Our target is the damage-inducible protein DinB from Bacteroidota, or possibly one domain of it.

Target sequence: MIKKALLGEFLHEAENTRKILKAIPDSALDWKPSEKNWTTGQLASHIAEVYNWYEPTFNQDTFDMGAYKYDKGDISKTENILAKFEENVANAQKALENSDENTYFNEWKMEMNGNILFPPSPKIQVIRGFLYNHLYHHRGELVVYLRSTGNKVPGLYGPTADDKI

Starting nanobody, numbered sequentially rather than by an antibody scheme: QVQLVESGGGLVQAGGSLRLSCAASESIFDDSLQGWFRQAPGPEREFVATIFGGSGRTYYRNSVKGRFTISRDNAKNTVYLQMNNMKPEDTAVYYCAAVGFDPGESGKPKMYWGQGTQVTVSS

Structure prediction before any mutation:
């Protein structure tokens, strides 16, 4: 029951994330709001990378950051970011589908080099905050990036001023 | 290269307060985990408190909950640890740490450490 609801939300919201990523022109990728912010390309690449965290969150009790590796690829082109997104979403979907919902209330922690970064917390709270809400937070930021670079914003939860029928 | 610099350590009486500061030399991106660890005599640094840069969500070691507060000032690139109602058991070298996912780099996340600041709680 919980797993089915999480999978349904995942599939719907991954499509919304795809729409936003596809809306990024290559010319916008180097823009940033300030020196304290990611560029558009870095933010988009990070959104794609969060989907790699589904497997260790859903299917492990400890995420060891010291063993984690990633290859974001060449983020100077939107097509490369989208290719990573599609790969990572497919893997995340499989991880969620293969997960055991009887474990969702087990404790989960994050460590690095023997140091606790996230103390033990119920997995379902981590799934909600670290994966789902985290993606929506950054996707909301990306909407502002698109507007700030003079680009169209696709309708996610309804039409925008930029939508055409 | 991020460099972390602690300040605010020293000697305090039991029941007293100290505030530690950790200034970063460069901006730390939103999803960095930042925090405080401590090492009393012994082999391991122990978790004290962390803050998740994106959401501002905080985590505490059980023995310091309600006494210690971690906070972040993004404008100053500074993380604070407010330590109230201090006990002799809080005596340790306190280390600031940050764990960065830099989206501009491939590979592994990096963990950065400060030099440490001594905190001594006397009876």
């Amino acid at each position: 029951m919980i797993k089915k609801a999480l999978l349904g939300e995942f599939l719907h919201e991954a499509e919304n994330t795809r729409k936003i990523l596809k809306a990024i022109p290559d010319s916008a990728l180097d823009w940033k709001p300030s020196e304290k912010n990611w560029t558009t390309g870095q933010l988009a690449s990070h959104i794609a990378e969060v989907y790699n965290w589904y497997e260790p969150t859903f299917n492990q009790d400890t995420f060891d950051m010291g063993a984690y590796k990633y290859d974001k690829g060449d983020i100077s082109k939107t097509e490369n970011i989208l290719a990573k997104f599609e790969e990572n979403v497919a893997n995340a979907q499989k991880a969620l589908e293969n997960s055991d919902e009887n474990t969702y209330f087990n404790e989960w922690k994050m460590e690095m080099n023997g140091n606790i970064l996230f103390p033990p917390s119920p997995k379902i709270q981590v799934i909600r905050g670290f994966l789902y809400n985290h993606l929506y937070h950054h996707r909301g930021e990306l909407v502002v990036y698109l507007r700030s670079t003079g680009n169209k914003v696709p309708g996610l939860y309804g039409p925008t001023a930029d939508d055409k029928i | 290269q991020v460099q972390l610099v602690e300040s605010g350590g020293g000697l305090v009486q039991a029941g007293g307060s100290l505030r530690l500061s950790c200034a970063a030399s460069e901006s730390i991106f939103d999803d960095s985990l930042q925090g405080w660890f401590r090492q009393a005599p012994g082999p391991e640094r122990e978790f004290v408190a962390t803050i998740f840069g994106g959401s501002g969500r905080t985590y505490y070691r059980n023995s310091v909950k309600g006494r210690f507060t971690i906070s972040r000032d993004n404008a100053k690139n500074t993380v604070y640890l407010q330590m109230n109602n201090m006990k002799p058991e809080d005596t340790a070298v306190y280390y600031c740490a940050a764990v960065g996912f830099d989206p501009g780099e491939s590979g592994k996340p990096k963990m950065y450490w400060g030099q440490g600041t001594q905190v001594t709680v006397s009876s």

Every structure and every effect on binding here comes from computation rather than measurement.

## F29W and G107F

Due to F29W and G107F, the predicted interaction is undermined. In the starting binder, F29 in CDR1 rests against target W38, and G107 in CDR3 makes a backbone-to-backbone hydrogen bond with target Y70. The variant cannot be placed reliably on the target, so we have no new contacts to read. Both mutations add bulk, either could be responsible, and we keep the starting design.

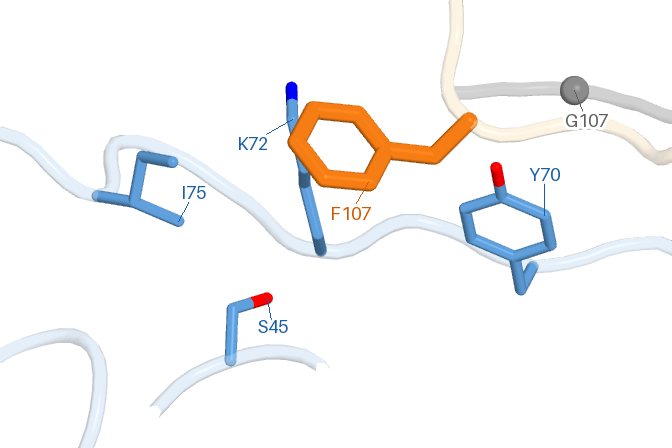
G107F laid onto the earlier design's pose near target Y70, K72 and I75, with the old side chain gray, the new one orange and the target's residues blue. Throughout, dashed lines are the polar contacts of just the one model drawn; the text goes by what most predictions agree on, which may be fewer bonds.

## Y59M and E105K

Y59M and E105K together strengthen predicted binding. In CDR2, methionine covers target F118 and P119 as tyrosine did. In CDR3, position 105 reverses its charge and gives up a backbone hydrogen bond to target Y70, but binder K108 now makes one. Binder R57 also bonds to the backbone of target Q125. We cannot divide the credit, and both mutations enter the best design so far.

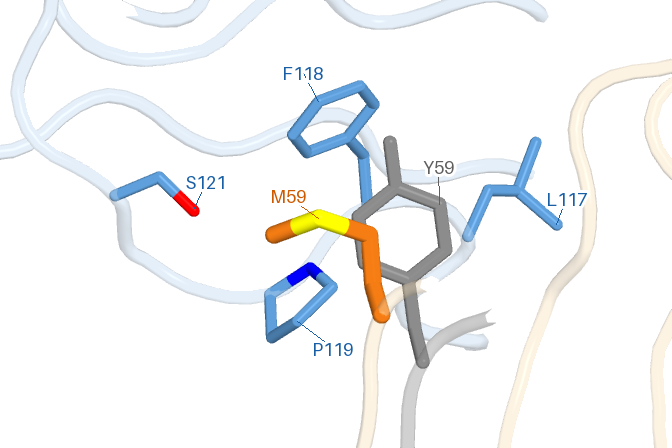
Y59M beside target L117, F118 and P119.

## R57S and G104N

The sequence containing R57S and G104N is predicted to bind about as tightly as the best design so far. In CDR2, serine loses the arginine's bond to target Q125, while in CDR3, asparagine gains a hydrogen bond to target Q42, which glycine only grazed. Contacts with target M110, H137 and W38 also drop away. Gain and loss may cancel, and neither mutation is kept.

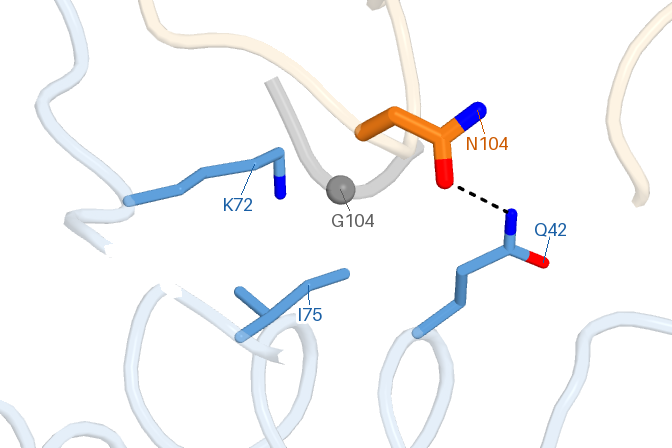
G104N with target Q42, K72 and I75.

## G104S

Following G104S, the binder is expected to bind more strongly. Serine also hydrogen-bonds to target Q42, and the improvement comes even though binder R57 loses its bond to target Q125. A small hydroxyl side chain seems well suited to reaching this glutamine's amide. With only one mutation, we can assign the credit, and S104 joins the best design so far.

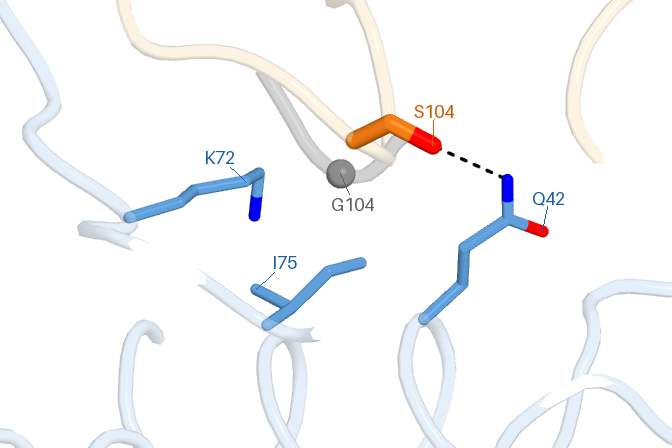
G104S with target Q42, K72 and I75.

## K108R

With K108R, the modelled interaction is essentially undisturbed. This CDR3 lysine lies against target K69, and arginine does the same, although its positive charge comes close to the target's. The two long side chains appear to offer similar packing, and K108 stays.

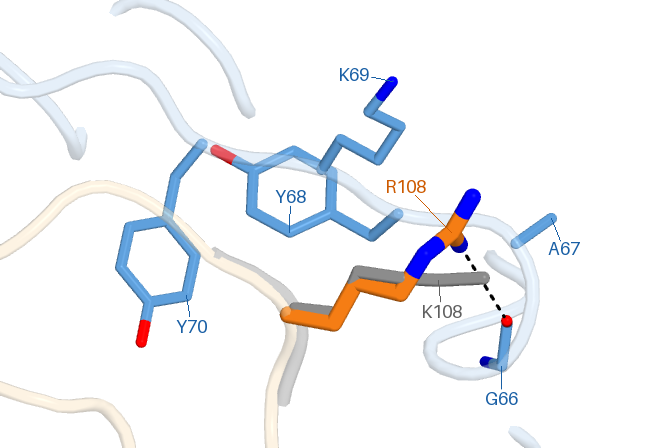
K108R alongside target Y68, K69 and Y70.

## R57A and K108E

The consequence of R57A and K108E is greatly weakened predicted binding. Binder R57 was only brushing target F118 and Q125, and alanine has no lasting contact. You might expect glutamate to pair with target K69, but it leaves that residue and merely grazes target Y68. Binder S104 also loses its bond to target Q42, and binder S106 its packing on target D71. CDR3 may have loosened, though either mutation could contribute, and both are dropped.

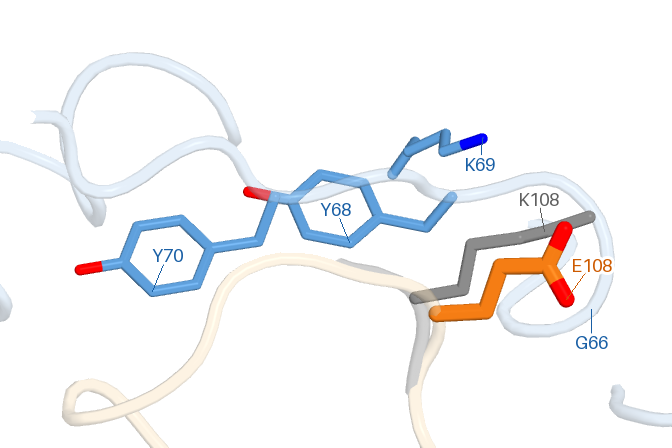
K108E near target Y68, K69 and Y70.

## D30E and G107D

The sequence containing D30E and G107D is predicted to bind more loosely. In CDR1, D30 had only slight contact with target N37, and the longer glutamate brings its negative charge near target E141. Aspartate at 107 keeps the backbone bond to target Y70 and adds a salt bridge with target K69. Repulsion, or the cost of replacing glycine, may outweigh that attractive pairing. We keep neither.

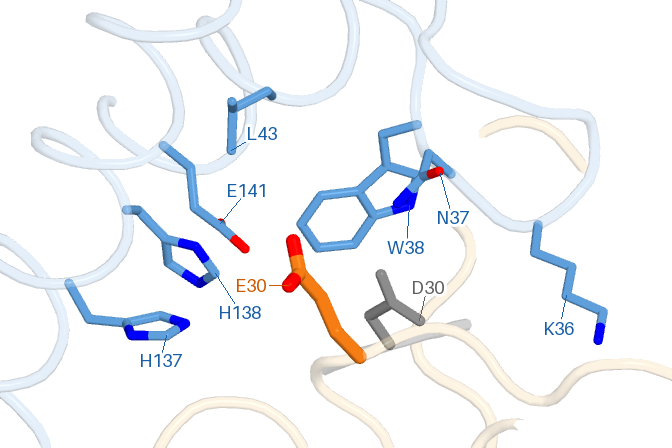
D30E among target N37, W38 and E141.

## D102M and S104M

Following D102M and S104M, both in CDR3, the binder is expected to bind more weakly. M102 settles against target W38 and H46, but the backbone bond from this position to target Y70 disappears. Methionine at 104 cannot replace serine's hydrogen bond to target Q42, and binder F101 shifts from target Y70 to target M110. The new hydrophobic packing apparently does not repay these losses, and the variant is set aside.

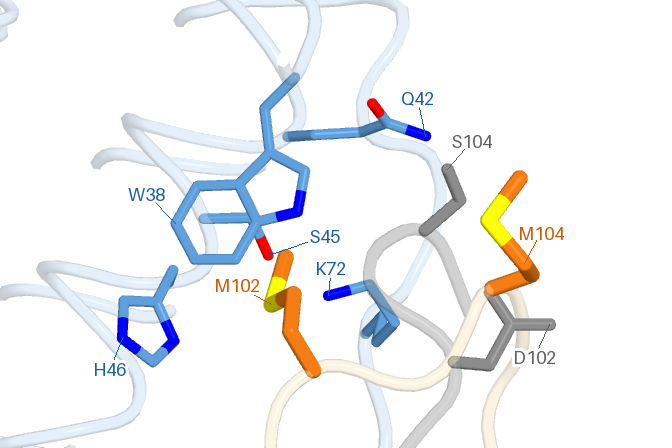
D102M and S104M near target W38, Q42 and H46, with the old binder laid onto the new pose.

## F101Q and P109V

Due to F101Q and P109V, the modelled interaction is weakened. Both original CDR3 rings lie against target Y70. Glutamine keeps that contact and adds a hydrogen bond, while valine leaves target Y68 and Y70, touching target M65 and M112. Binder D102 loses its backbone bond to target Y70, and binder D31 its bond to target H138. The rings may help seat the loop against these tyrosines, and both stay.

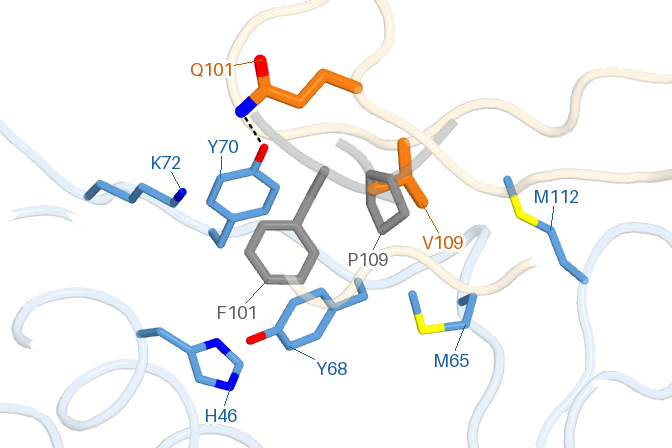
F101Q and P109V with target M65, Y68, Y70 and M112.

## F29P and S106D

F29P and S106D bring a large drop in predicted binding. Beforehand, binder F29 only skims target W38, while S106 in CDR3 hydrogen-bonds to target D71 and the backbone of target K72. The variant has no dependable pose, so we can only speculate: aspartate could repel target D71, and proline could distort CDR1. Neither is carried forward.

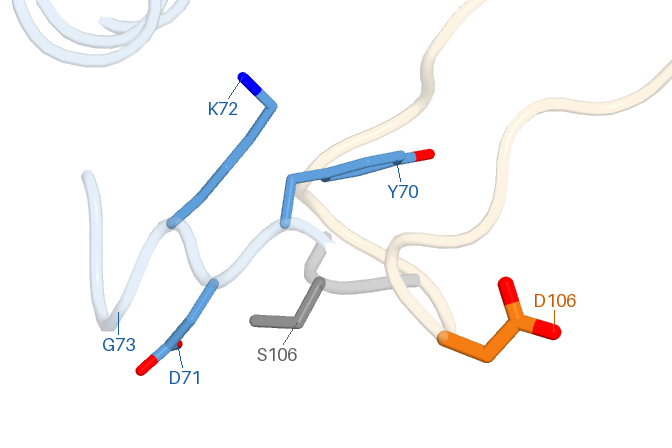
S106D laid onto the earlier design's pose beside target D71 and K72.

## L33I and K108R

The sequence containing L33I and K108R is predicted to bind more tightly. Isoleucine in CDR1 meets target L117 as leucine did, and arginine again lies against target K69. Binder T50 gains packing on target L117, and binder R57 on target F118. Since K108R alone made little difference, we can point to L33I, whose branched shape may help settle this hydrophobic patch. Both enter the best design so far.

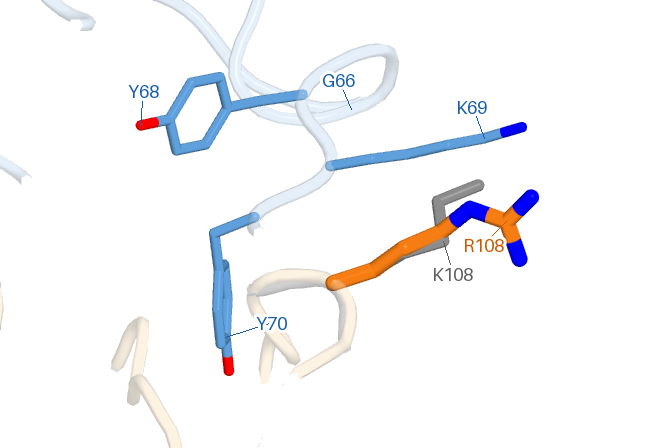
K108R next to target Y68, K69 and Y70.

## S106V and G107S

Following S106V and G107S, the binder is expected to hold the target more weakly. Valine still touches target D71 but, lacking a hydroxyl, loses the hydrogen bonds to it and to target K72. Serine at 107 preserves the backbone bond to target Y70 and packs against it, yet binder S104 loses its bond to target Q42. The missing polar contacts are a plausible cause, and we discard the pair.

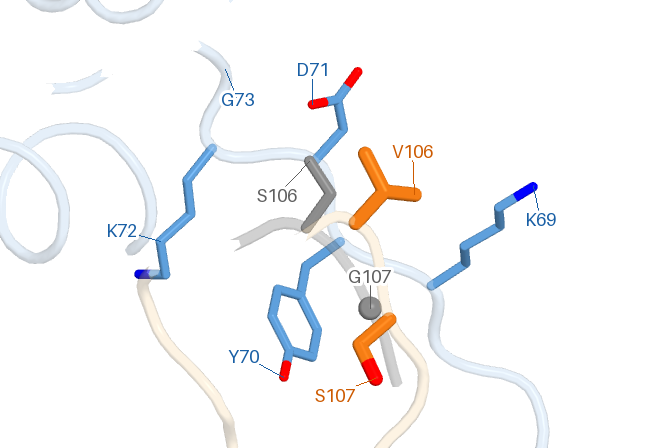
S106V and G107S along target Y70, D71 and K72.

## M59Y and G100V

Due to M59Y and G100V, the predicted interaction is reinforced. The restored tyrosine covers target F118 and P119, as methionine did, and position 100 in CDR3 has no stable target contact before or after. Elsewhere, binder F52 gains target L117 and binder F101 gains target Y68, while some other packing is lost. Valine might steady the loop, but the contacts do not settle the cause. Both join the best design so far.

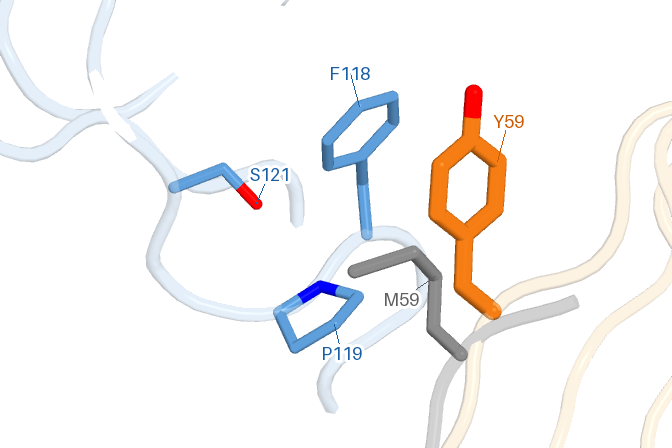
M59Y beside target F118 and P119.

## P103Y

The consequence of P103Y is weakened predicted binding. This CDR3 proline sits against target Q42. Tyrosine instead reaches target W38, H46 and K72, and the neighbouring binder S104 loses its bond to target Q42. Proline's compact, rigid ring probably helps position that serine, so we retain it.

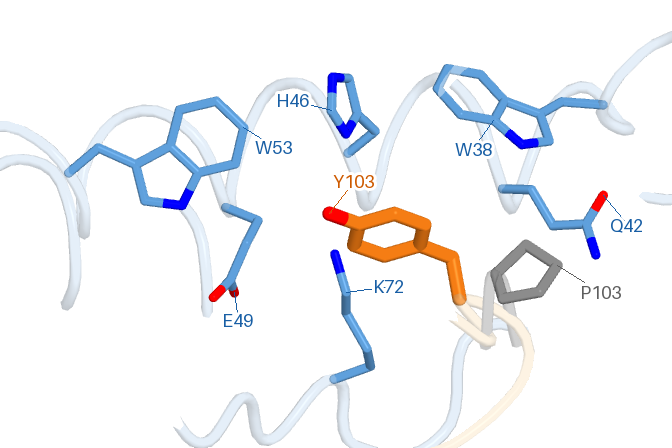
P103Y among target W38, Q42, H46 and K72.

## G107M

The sequence containing G107M is predicted to bind far more loosely. Methionine loses glycine's backbone bond to target Y70 and hardly touches it. Binder F101, S104 and P109 lose contacts too, which new bonds from binder D31 to target H134 and H138 do not offset. Every variant replacing G107 has fared worse, and this one isolates the position. Aspartate and serine kept the backbone bond, so glycine's small size or backbone freedom may matter beyond that bond. G107 stays.

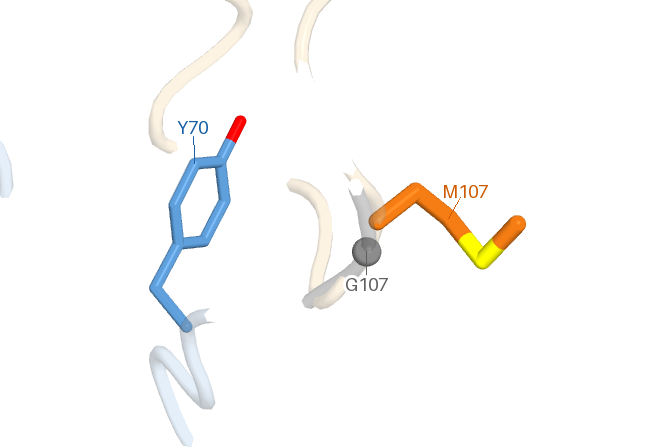
G107M next to target Y70.

## S104Q and K105W

Following S104Q and K105W, the binder is expected to bind much more weakly. Glutamine is polar, but it only brushes target Q42, and the hydrogen bond is gone. Tryptophan, like the lysine before it, makes little contact with target Y70. The framework's N74 also loses its backbone bond to target K36. The added bulk may displace the loop, though we cannot say which mutation matters more, and neither is kept.

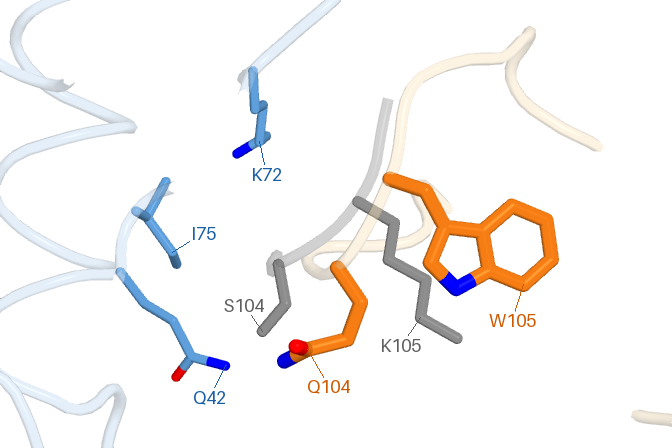
S104Q and K105W near target Q42, K72 and I75.

## The resulting design

The best design overall carries L33I, G100V, G104S, E105K and K108R, with position 59 back at tyrosine. It is predicted to bind far better than the start, and its interface is modelled with confidence.

Final sequence: QVQLVESGGGLVQAGGSLRLSCAASESIFDDSIQGWFRQAPGPEREFVATIFGGSGRTYYRNSVKGRFTISRDNAKNTVYLQMNNMKPEDTAVYYCAAVVFDPSKSGRPKMYWGQGTQVTVSS

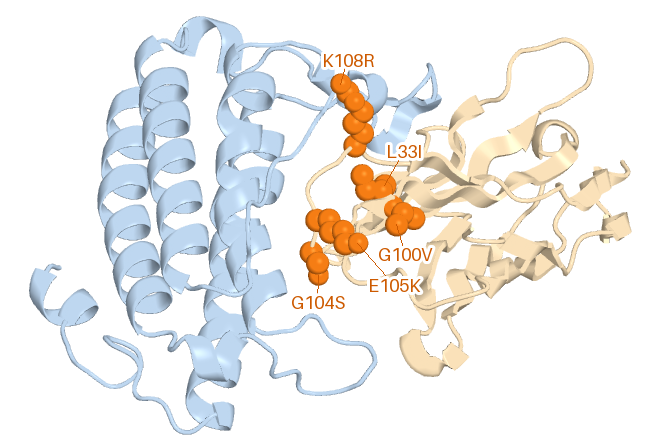
The whole final complex, with the target pale blue, the binder pale orange and side chains that differ from the start as orange spheres.

So what does this target want? The predictions favor a CDR3 that follows target Y68 through K72, with backbone bonds from binder D102 and G107 to target Y70. They favor glycine at 107, proline at 103, and small hydroxyl side chains: S104 for target Q42 and S106 for target D71 and K72. Binder F101 and P109 supply rings for the target's tyrosines, and lysine or arginine at 108 suits target K69.

They also favor hydrophobic cover for target M110 through P119. That comes from binder I33, F52, Y59 and V99, helped by T50, M111 and the framework's F37, F47 and W113, though most of these were never varied. Binder D30 and D31 add contact with target W38.

The predictions argue against replacing G107 or enlarging P103. More tentatively, since these came in pairs, they disfavor long side chains at 104, losing the hydroxyl at 106, and glutamate at 30 or 108. On this target, a new contact seldom seems worth disturbing the hydrogen bonds of CDR3.